A nanobody against a Bacteroidota sigma-70 factor

The starting design is a 120-residue nanobody that sits across a largely helical surface of a DNA-directed RNA polymerase sigma-70 factor from Bacteroidota. None of the binders described here has been made or assayed, and both their structures and their binding outcomes are predictions.

Target sequence: MGDSEVIKMYLKYQSEQCFSLLYNRYVKKVYAKCISILKEESLARDATQEIFLKIFLNLIRFEEKARFSTWVYAITYNYCIDFLRRSKKAVELFSDDFDKITDIEDEVSDEVLLNMEIGQLKSVLDSLALGDRLMLLMKYQDDLSIKEISLIVSKSESAVKMQLKRAKAKAQKNRMILEENEKKSK

Starting nanobody: EVQLVESGGGVVQPGGSLRLSCAASGFTISNYAMYWYRQAAGIERELIASIVQFGLTYYVDSVKGRFTISRDNSENTMYLQMNSLRAEDTGLYYCAAVDPFSLDEDDFYWGQGTLVTVSS

The predicted pose of the binder on its target:
């Protein structure tokens, strides 16, 4: 039973089973994104509950211009970023300086990211500025197309491609720094 | 040129209603996170409501249930419907806009403000 069919049944019949099915499909994924952005378990749990409330209050407005998963993730990302803006904790949650990447001529391949160990990948993503981290998560964890990402972030496809290029390059740079530090600690 | 122009402020009695407008030019409001702030005399500017992508809204507790933020993309205009107004709602009301993925306060565009006075 695909998401679109479940949504139609929910909107027509108000079935709690349809609500539970959608909630159970996405709750762990939404929480994982909230913890990645907010960095605190209690904030991530609270955000997850608020996000699902917003999803279901706005479900009638889902227009199927993109996959439901894309819409869920867009709400999740926008909620978490707005939360950071309202709380004035953005500076405390950013750990890196984005301006250290100047001009990136060579494109970093997707295989670099795919070959990282899971623990190394988490450390690399946590070292990135929020915008770069979200770009990589949208593309490689959520499997979103450039077109879908452009809809979520309200930017042109060319701007999305450029930001992904920068984010991949910074991820590779930070990976190399982390590997160098691990060698020194041995 | 990016501009935000507020209107709709005025003098109203307690319990009354006003509708504020924030007309945007130079950008498309549906692509931005949009905010209403309020500044009372002697107090720092405070966030009161937000509307971001995908219909997500937020309200501070002091206005929740009384104020409604909305936007009309065809008119490129954001609104704040203010009902059940109280004396403590008196102040200068600002609209603001920012790229939805920016956390830099310097990236905010601000209007000039519209004055709301609630007095009997």
């Amino acid at each position: 039973m695909g998401d679109s069919e479940v949504i139609k049944m929910y909107l027509k019949y108000q079935s709690e089973q349809c609500f539970s099915l959608l909630y159970n499909r996405y709750v762990k994924k939404v929480y994982a994104k909230c913890i990645s952005i907010l960095k605190e378990e209690s904030l991530a749990r609270d955000a997850t509950q608020e996000i699902f409330l917003k999803i279901f209050l706005n479900l009638i407005r889902f227009e199927e211009k993109a996959r439901f998963s894309t819409w869920v993730y867009a709400i999740t990302y926008n909620y978490c970023i707005d939360f950071l803006r309202r709380s004035k904790k953005a500076v405390e949650l950013f750990s890196d300086d984005f301006d250290k990447i100047t001009d990136i001529e060579d494109e970093v391949s997707d295989e670099v990211l795919l070959n990282m160990e899971i623990g190394q990948l988490k450390s690399v993503l946590d070292s990135l500025a929020l915008g770069d981290r979200l770009m990589l998560l949208m593309k490689y964890q959520d499997d979103l197309s450039i077109k879908e990402i452009s809809l979520i972030v309200s930017k042109s496809e060319s701007a999305v491609k450029m930001q992904l290029k920068r984010a991949k390059a910074k991820a590779q740079k930070n990976r190399m720094i982390l590997e160098e530090n691990e060698k020194k600690s041995k | 040129e990016v501009q935000l122009v507020e209107s709709g402020g005025g003098v109203v009695q307690p319990g009354g209603s006003l509708r504020l407008s924030c007309a945007a030019s130079g950008f498309t409001i549906s692509n931005y996170a949009m905010y209403w702030y309020r500044q009372a005399a002697g107090i720092e500017r405070e966030l009161i409501a937000s509307i971001v992508q995908f219909g997500l809204t937020y309200y501070v507790d002091s206005v929740k249930g009384r104020f409604t933020i909305s936007r009309d993309n065809s008119e490129n205009t954001m609104y704040l419907q203010m009902n059940s107004l109280r004396a403590e709602d008196t102040g200068l009301y600002y609209c603001a806009a920012v790229d939805p993925f920016s956390l830099d306060e310097d990236d905010f565009y601000w209007g000039q403000g519209t004055l709301v006075t609630v007095s009997s």

Residues are numbered sequentially along each chain, without an antibody numbering scheme. The binder's CDR2 lies along the target helix that runs through Trp71, Ile75, Asn78 and Asp82. Its CDR3 offers backbone hydrogen bonds to target Arg85 and sets Phe101 among largely nonpolar side chains. Each mutant is compared with its parent, the best design up to that point.

The mutant N31T, S50Y, V52T ranks far lower than the starting design. In the parent, CDR1 Asn31 touches target Ser154, while CDR2 Ser50 hydrogen-bonds to target Asp82 and Val52 rests against the same aspartate. The mutant has no reliable binding mode. Tyrosine may be too large for the serine's place, though its effect is not isolated.

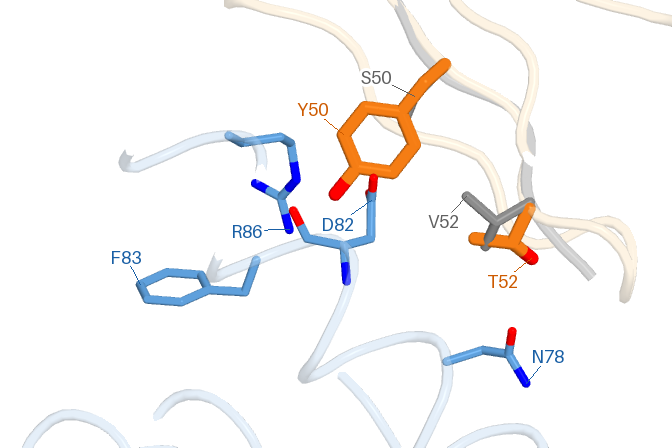
S50Y and V52T overlaid on the parent's pose, with old side chains gray, new ones orange, and target residues, including Asp82 and Arg86, blue. These views use one predicted model apiece and draw its polar contacts as dashes; a bond that most other predictions lack is treated as absent in the text.

With F54T, L56V and Y58H, predicted binding is greatly reduced. These CDR2 positions cover the target helices: Phe54 meets Trp71, Ala74 and Ile75; Leu56 meets Lys54, Ile75, Asn78 and Tyr79; and Tyr58 meets Arg86. Shrinking all three probably removes too much nonpolar surface, and the binder can no longer be placed with confidence.

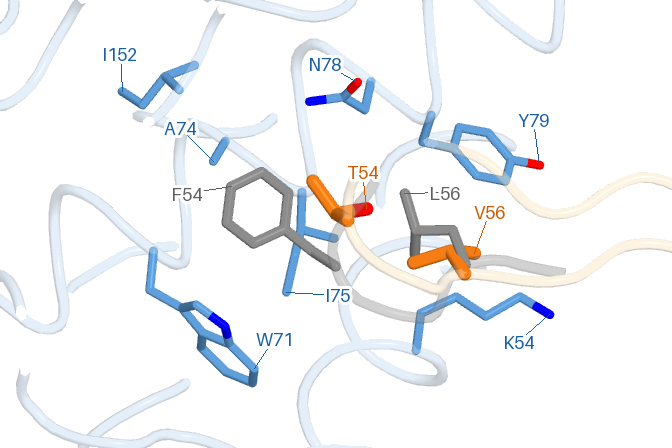
F54T and L56V overlaid on the parent's pose, near target Trp71, Ile75 and Tyr79.

The pair F54M and L103Y is predicted to destabilize the complex severely. Methionine replaces the ring beside target Trp71 with a flexible chain, and tyrosine adds bulk where CDR3 Leu103 fits against target Leu84, Arg85, Ala90 and Phe94. Either change in shape could explain why no convincing complex emerges.

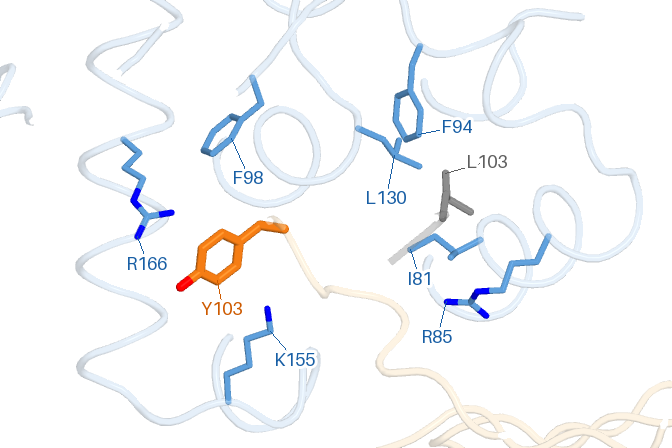
L103Y overlaid on the parent's pose, near target Ile81, Arg85 and Phe94.

Combining L56V, Y58W and D99Y gives a mutant that ranks lower. Val56 keeps target Lys54 and Ile75 but no longer reaches Asn78 or Tyr79, while Trp58 still lies against target Arg86. In CDR3, Tyr99 trades a salt bridge to target Lys155 for simple contact, and Leu103 leaves target Arg85. A new salt bridge from framework Glu44 to target Lys88 apparently does not compensate.

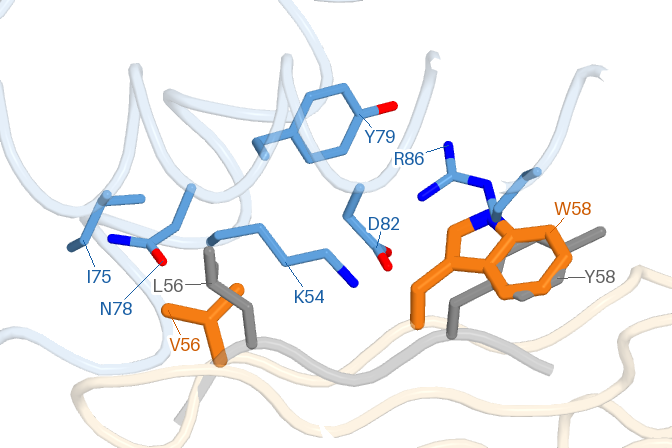
L56V and Y58W beside target Lys54, Ile75, Tyr79 and Arg86.

Y58T with D99N ranks far lower. Threonine offers target Arg86 much less surface than an aromatic ring, and neutral asparagine cannot form the salt bridge to target Lys155. The mutant's placement is too uncertain to show whether either loss is responsible.

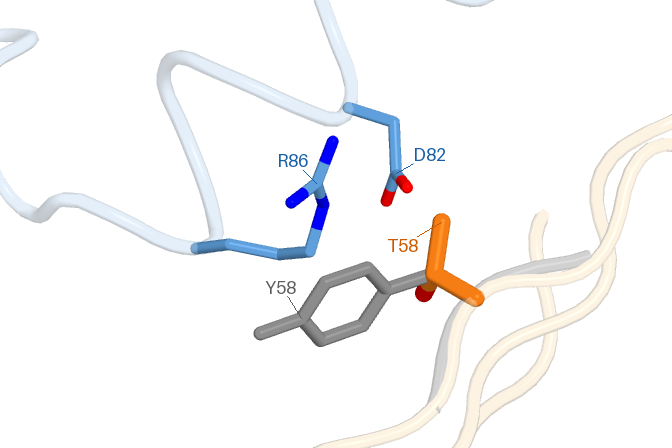
Y58T overlaid on the parent's pose, near target Asp82 and Arg86.

Predicted binding is improved by V98I and D99Q in CDR3. Ile98 still touches target Arg85, and Gln99 keeps the backbone hydrogen bond to it while giving up the Lys155 salt bridge, which therefore seems dispensable. Binder Asn31 gains a backbone hydrogen bond to target Ser154, Pro100 settles against that serine, and Leu103 reaches target Ile81, although Phe108 leaves Arg85. The benefit may come from this wider adjustment. Both substitutions pass into the new parent.

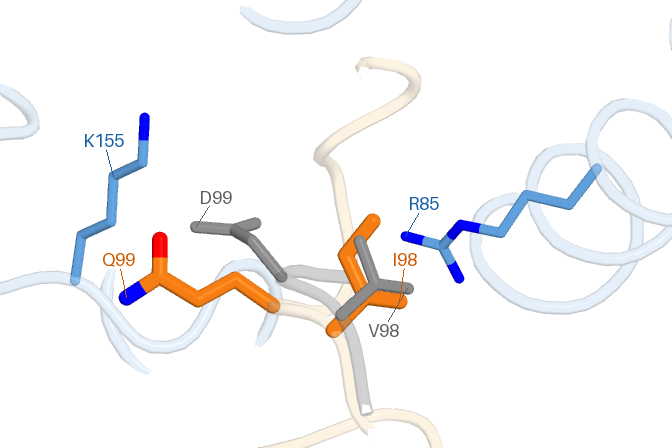
V98I and D99Q beside target Arg85 and Lys155.

Against this parent, F54T with P100T ranks far lower. Threonine has little of the surface that binder Phe54 spreads over target Trp71, Ala74, Ile75 and Asn78, and position 100 loses its ring beside target Ser154. No dependable arrangement results, as with the earlier mutant carrying Thr54.

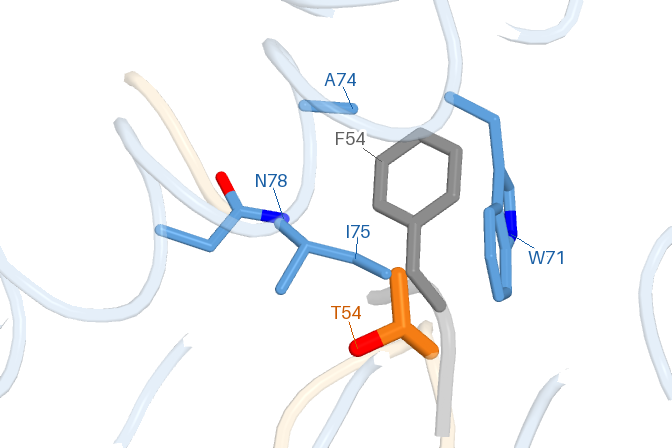
F54T beside target Trp71, Ala74, Ile75 and Asn78.

The substitutions A33R, V52W and F101E sharply reduce predicted binding. Binder Phe101 sits among target Tyr77, Leu134, Met138, Ile152 and Val153, where a carboxylate would be costly to bury. Arginine at CDR1 position 33, which only grazes target Arg85, adds a like charge, and tryptophan may crowd target Asp82. Any of these could leave the binding mode unresolved.

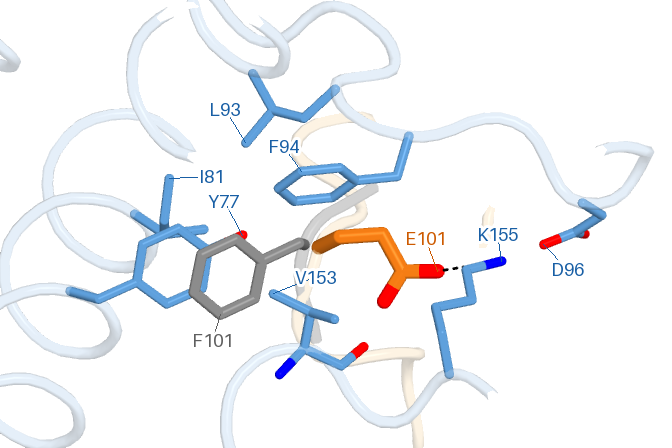
F101E with target Tyr77, Ile81, Phe94 and Val153.

P100G together with S102P is predicted to destabilize the complex strongly. Gly100 retains its backbone hydrogen bond to target Arg85, but Pro102 loses the one made by serine and instead touches target Ile81 and Phe94. Binder Gln99 and Asn31 lose their backbone bonds as well, and Leu103 leaves target Leu84. Proline, which restricts the backbone and lacks an amide hydrogen, plausibly distorts the loop around the arginine.

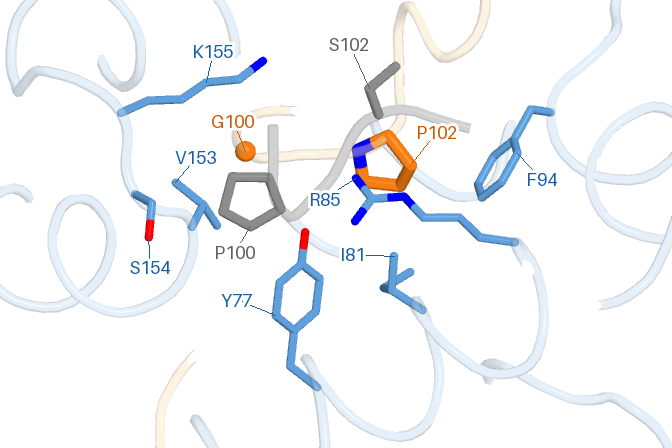
P100G and S102P beside target Ile81, Arg85, Phe94 and Ser154.

The mutant L56V, Y58A, S102K ranks far below the parent. It trims the CDR2 side chains facing target Tyr79 and Arg86, and puts a positive charge at a position whose backbone binds target Arg85. Lost packing and repulsion are both plausible causes, but no trustworthy structure is available to separate them.

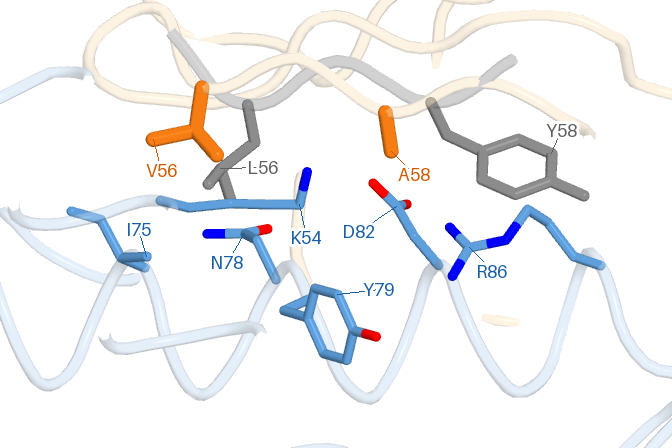
L56V and Y58A beside target Ile75, Tyr79 and Arg86.

Predicted binding is also much reduced with S50T, L56D and F101L. Threonine adds a methyl group to the binder's hydrogen-bond partner for target Asp82, aspartate brings charge against target Ile75, and leucine would fill less of the hollow around target Tyr77 and Met138. The binder finds no well-defined position, and the blame cannot be apportioned.

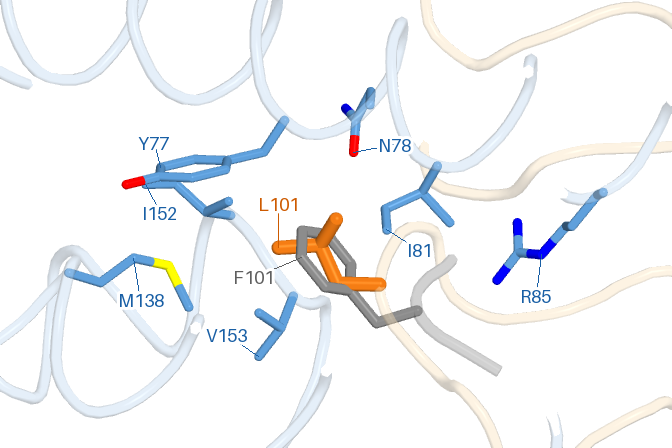
F101L among target Tyr77, Ile81, Met138 and Val153.

Q53M, L56I and P100G together are predicted to stabilize the complex. In CDR2, Met53 replaces a hydrogen bond to target Ser154 with packing, and Ile56 keeps target Ile75, Asn78 and Tyr79 while releasing Lys54. Gly100 preserves its backbone bond to target Arg85. Binder Gln99 now bonds to the backbone of target Ser154 and lies along Lys155, and Phe101 reaches target Asn78. These gains appear to outweigh the hydrogen bonds lost from binder Asn31 to Ser154 and from Tyr35 and Gln99 to Arg85. All three substitutions are carried forward, and the tolerance of glycine here casts suspicion on S102P in the earlier pair.

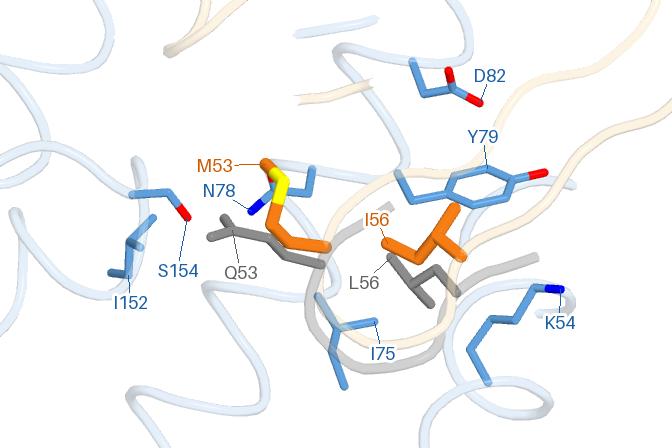
Q53M and L56I beside target Ile75, Asn78, Tyr79 and Ser154.

On the new parent, S50F, F101V and S102N greatly reduce predicted binding. Phenylalanine at 50 cannot supply the hydroxyl that binds target Asp82, and valine at 101 is probably too short to span target Tyr77, Ile81, Leu134 and Val153. With the complex poorly defined, the effect of Asn102 on the backbone bond to target Arg85 is unknown.

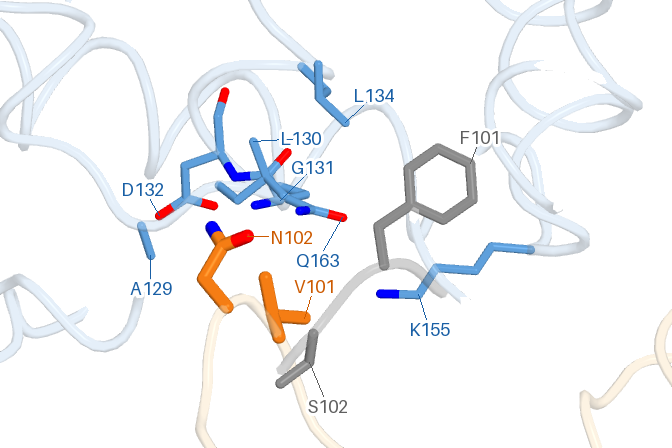
F101V and S102N overlaid on the parent's pose, near target Gly131, Leu134 and Lys155.

The combination F54T, Y58H, L103E ranks far lower. It again shrinks the CDR2 aromatics facing target Trp71 and Arg86, and it introduces a charge where Leu103 lies against target Leu84 and Phe94. Weakening nonpolar contacts in both loops probably explains the absence of a credible docking.

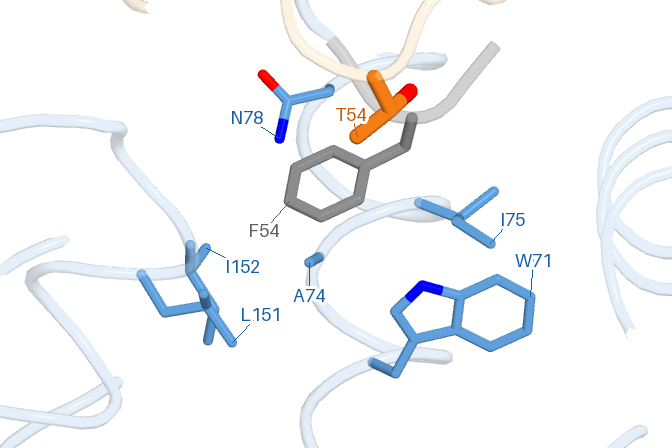
F54T overlaid on the parent's pose, near target Trp71, Ile75 and Leu151.

F54Y, S102Y and E105S are predicted to destabilize the complex markedly. Tyr54 keeps target Trp71 and Ala74 but loses Ile75 and Asn78, and binder Phe101 also leaves Asn78. Tyr102 retains the backbone bond to target Arg85, touches Gly131 and hydrogen-bonds to Gln163, while Ser105 gives up a marginal contact with target Phe94. Binder Tyr35 and Leu103 both regain Arg85. The contacts thus explain the large drop poorly, although a hydroxyl at 54 may suit its nonpolar surroundings badly.

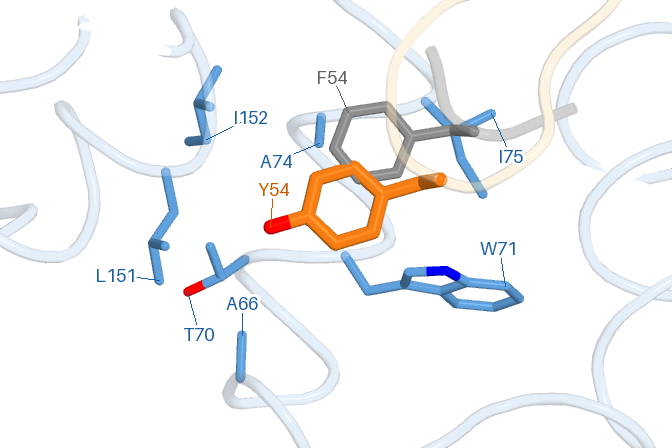
F54Y beside target Trp71, Ala74, Ile75 and Leu151.

With G55L, Y58N and F101I, the design ranks far lower. Binder Gly55 only brushes target Lys54 and Asn58, but leucine could strain the CDR2 turn. The other substitutions remove the rings that face target Arg86 and the hollow beside Ile81. The modelled placement is unreliable, as in every mutant that replaces Phe101.

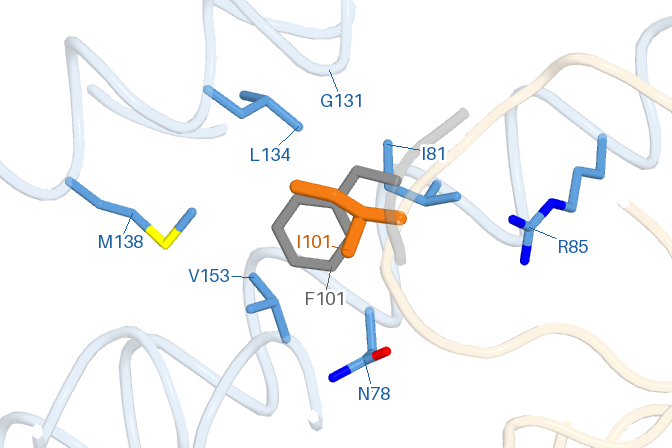
F101I among target Ile81, Leu134, Met138 and Val153.

The CDR2 mutant V52H, F54L, G55D ranks higher than its parent. The binder shifts on the target, and His52 hydrogen-bonds to target Asn78 and Asp82, where valine offered only packing against the aspartate. Leu54 keeps target Trp71 and exchanges Ala74, Ile75 and Asn78 for Ala66 and Leu151, while Asp55 has no persistent partner. Binder Ile56 leaves target Asn78 and Tyr79, and Tyr58 leaves Arg86. In return, binder Tyr35 gains contact with target Asp82 and a hydrogen bond to Arg85, and Asn31 meets target Ser156. Better polar pairing may drive the gain, but the substitutions are not separated, and all three are kept.

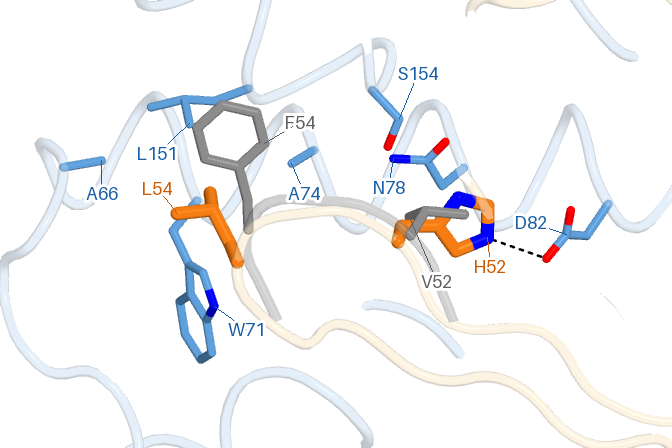
V52H and F54L, with the parent overlaid on the new pose, near target Trp71, Asn78, Asp82 and Leu151.

This mutant is the best design overall and ranks far higher than the start. It carries V52H, Q53M, F54L, G55D, L56I, V98I, D99Q and P100G.

Final nanobody: EVQLVESGGGVVQPGGSLRLSCAASGFTISNYAMYWYRQAAGIERELIASIHMLDITYYVDSVKGRFTISRDNSENTMYLQMNSLRAEDTGLYYCAAIQGFSLDEDDFYWGQGTLVTVSS

Its interface is predicted with confidence. Binder Tyr58 now lies against target Lys54, Asn78 and Tyr79 and hydrogen-bonds to the backbone of Ile75 and Tyr79. Binder Gly100 pairs backbone to backbone with target Val153, and Glu105 forms a salt bridge with target Lys88. Binder Asp104 sits near target Asp96, a possible source of repulsion.

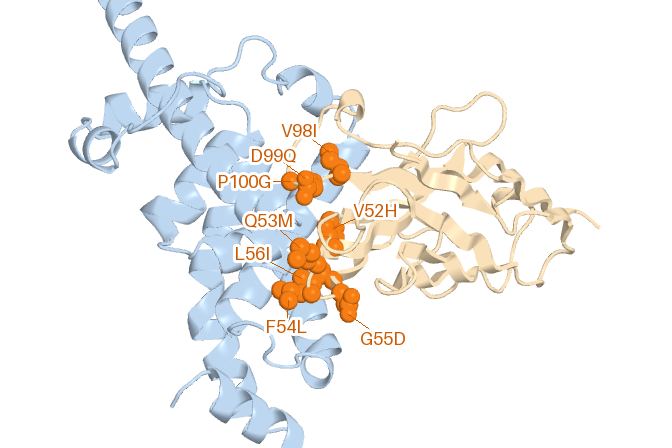
The final complex, with the target pale blue, the binder pale orange, and side chains that differ from the start as orange spheres.

The predictions favor a binder that satisfies target Asn78, Asp82 and Arg85 with hydrogen bonds and surrounds them with nonpolar packing. On the binder, Tyr35, a small Ser50 and His52 supply the polar side chains, while the backbone at 100 and 102 holds the arginine. Neutral glutamine serves at 99 without a salt bridge. The packing comes from Phe101, Leu103 and Tyr58, with leucine or isoleucine at 56 and a hydrophobic residue at 54, either phenylalanine in the original pose or leucine in the shifted one.

Because every mutant carries several substitutions, the features to avoid are inferences. The predictions disfavor designs that put bulk at 50, threonine or tyrosine at 54, valine or aspartate at 56, or proline at 102, and those that replace Tyr58, Phe101 or Leu103.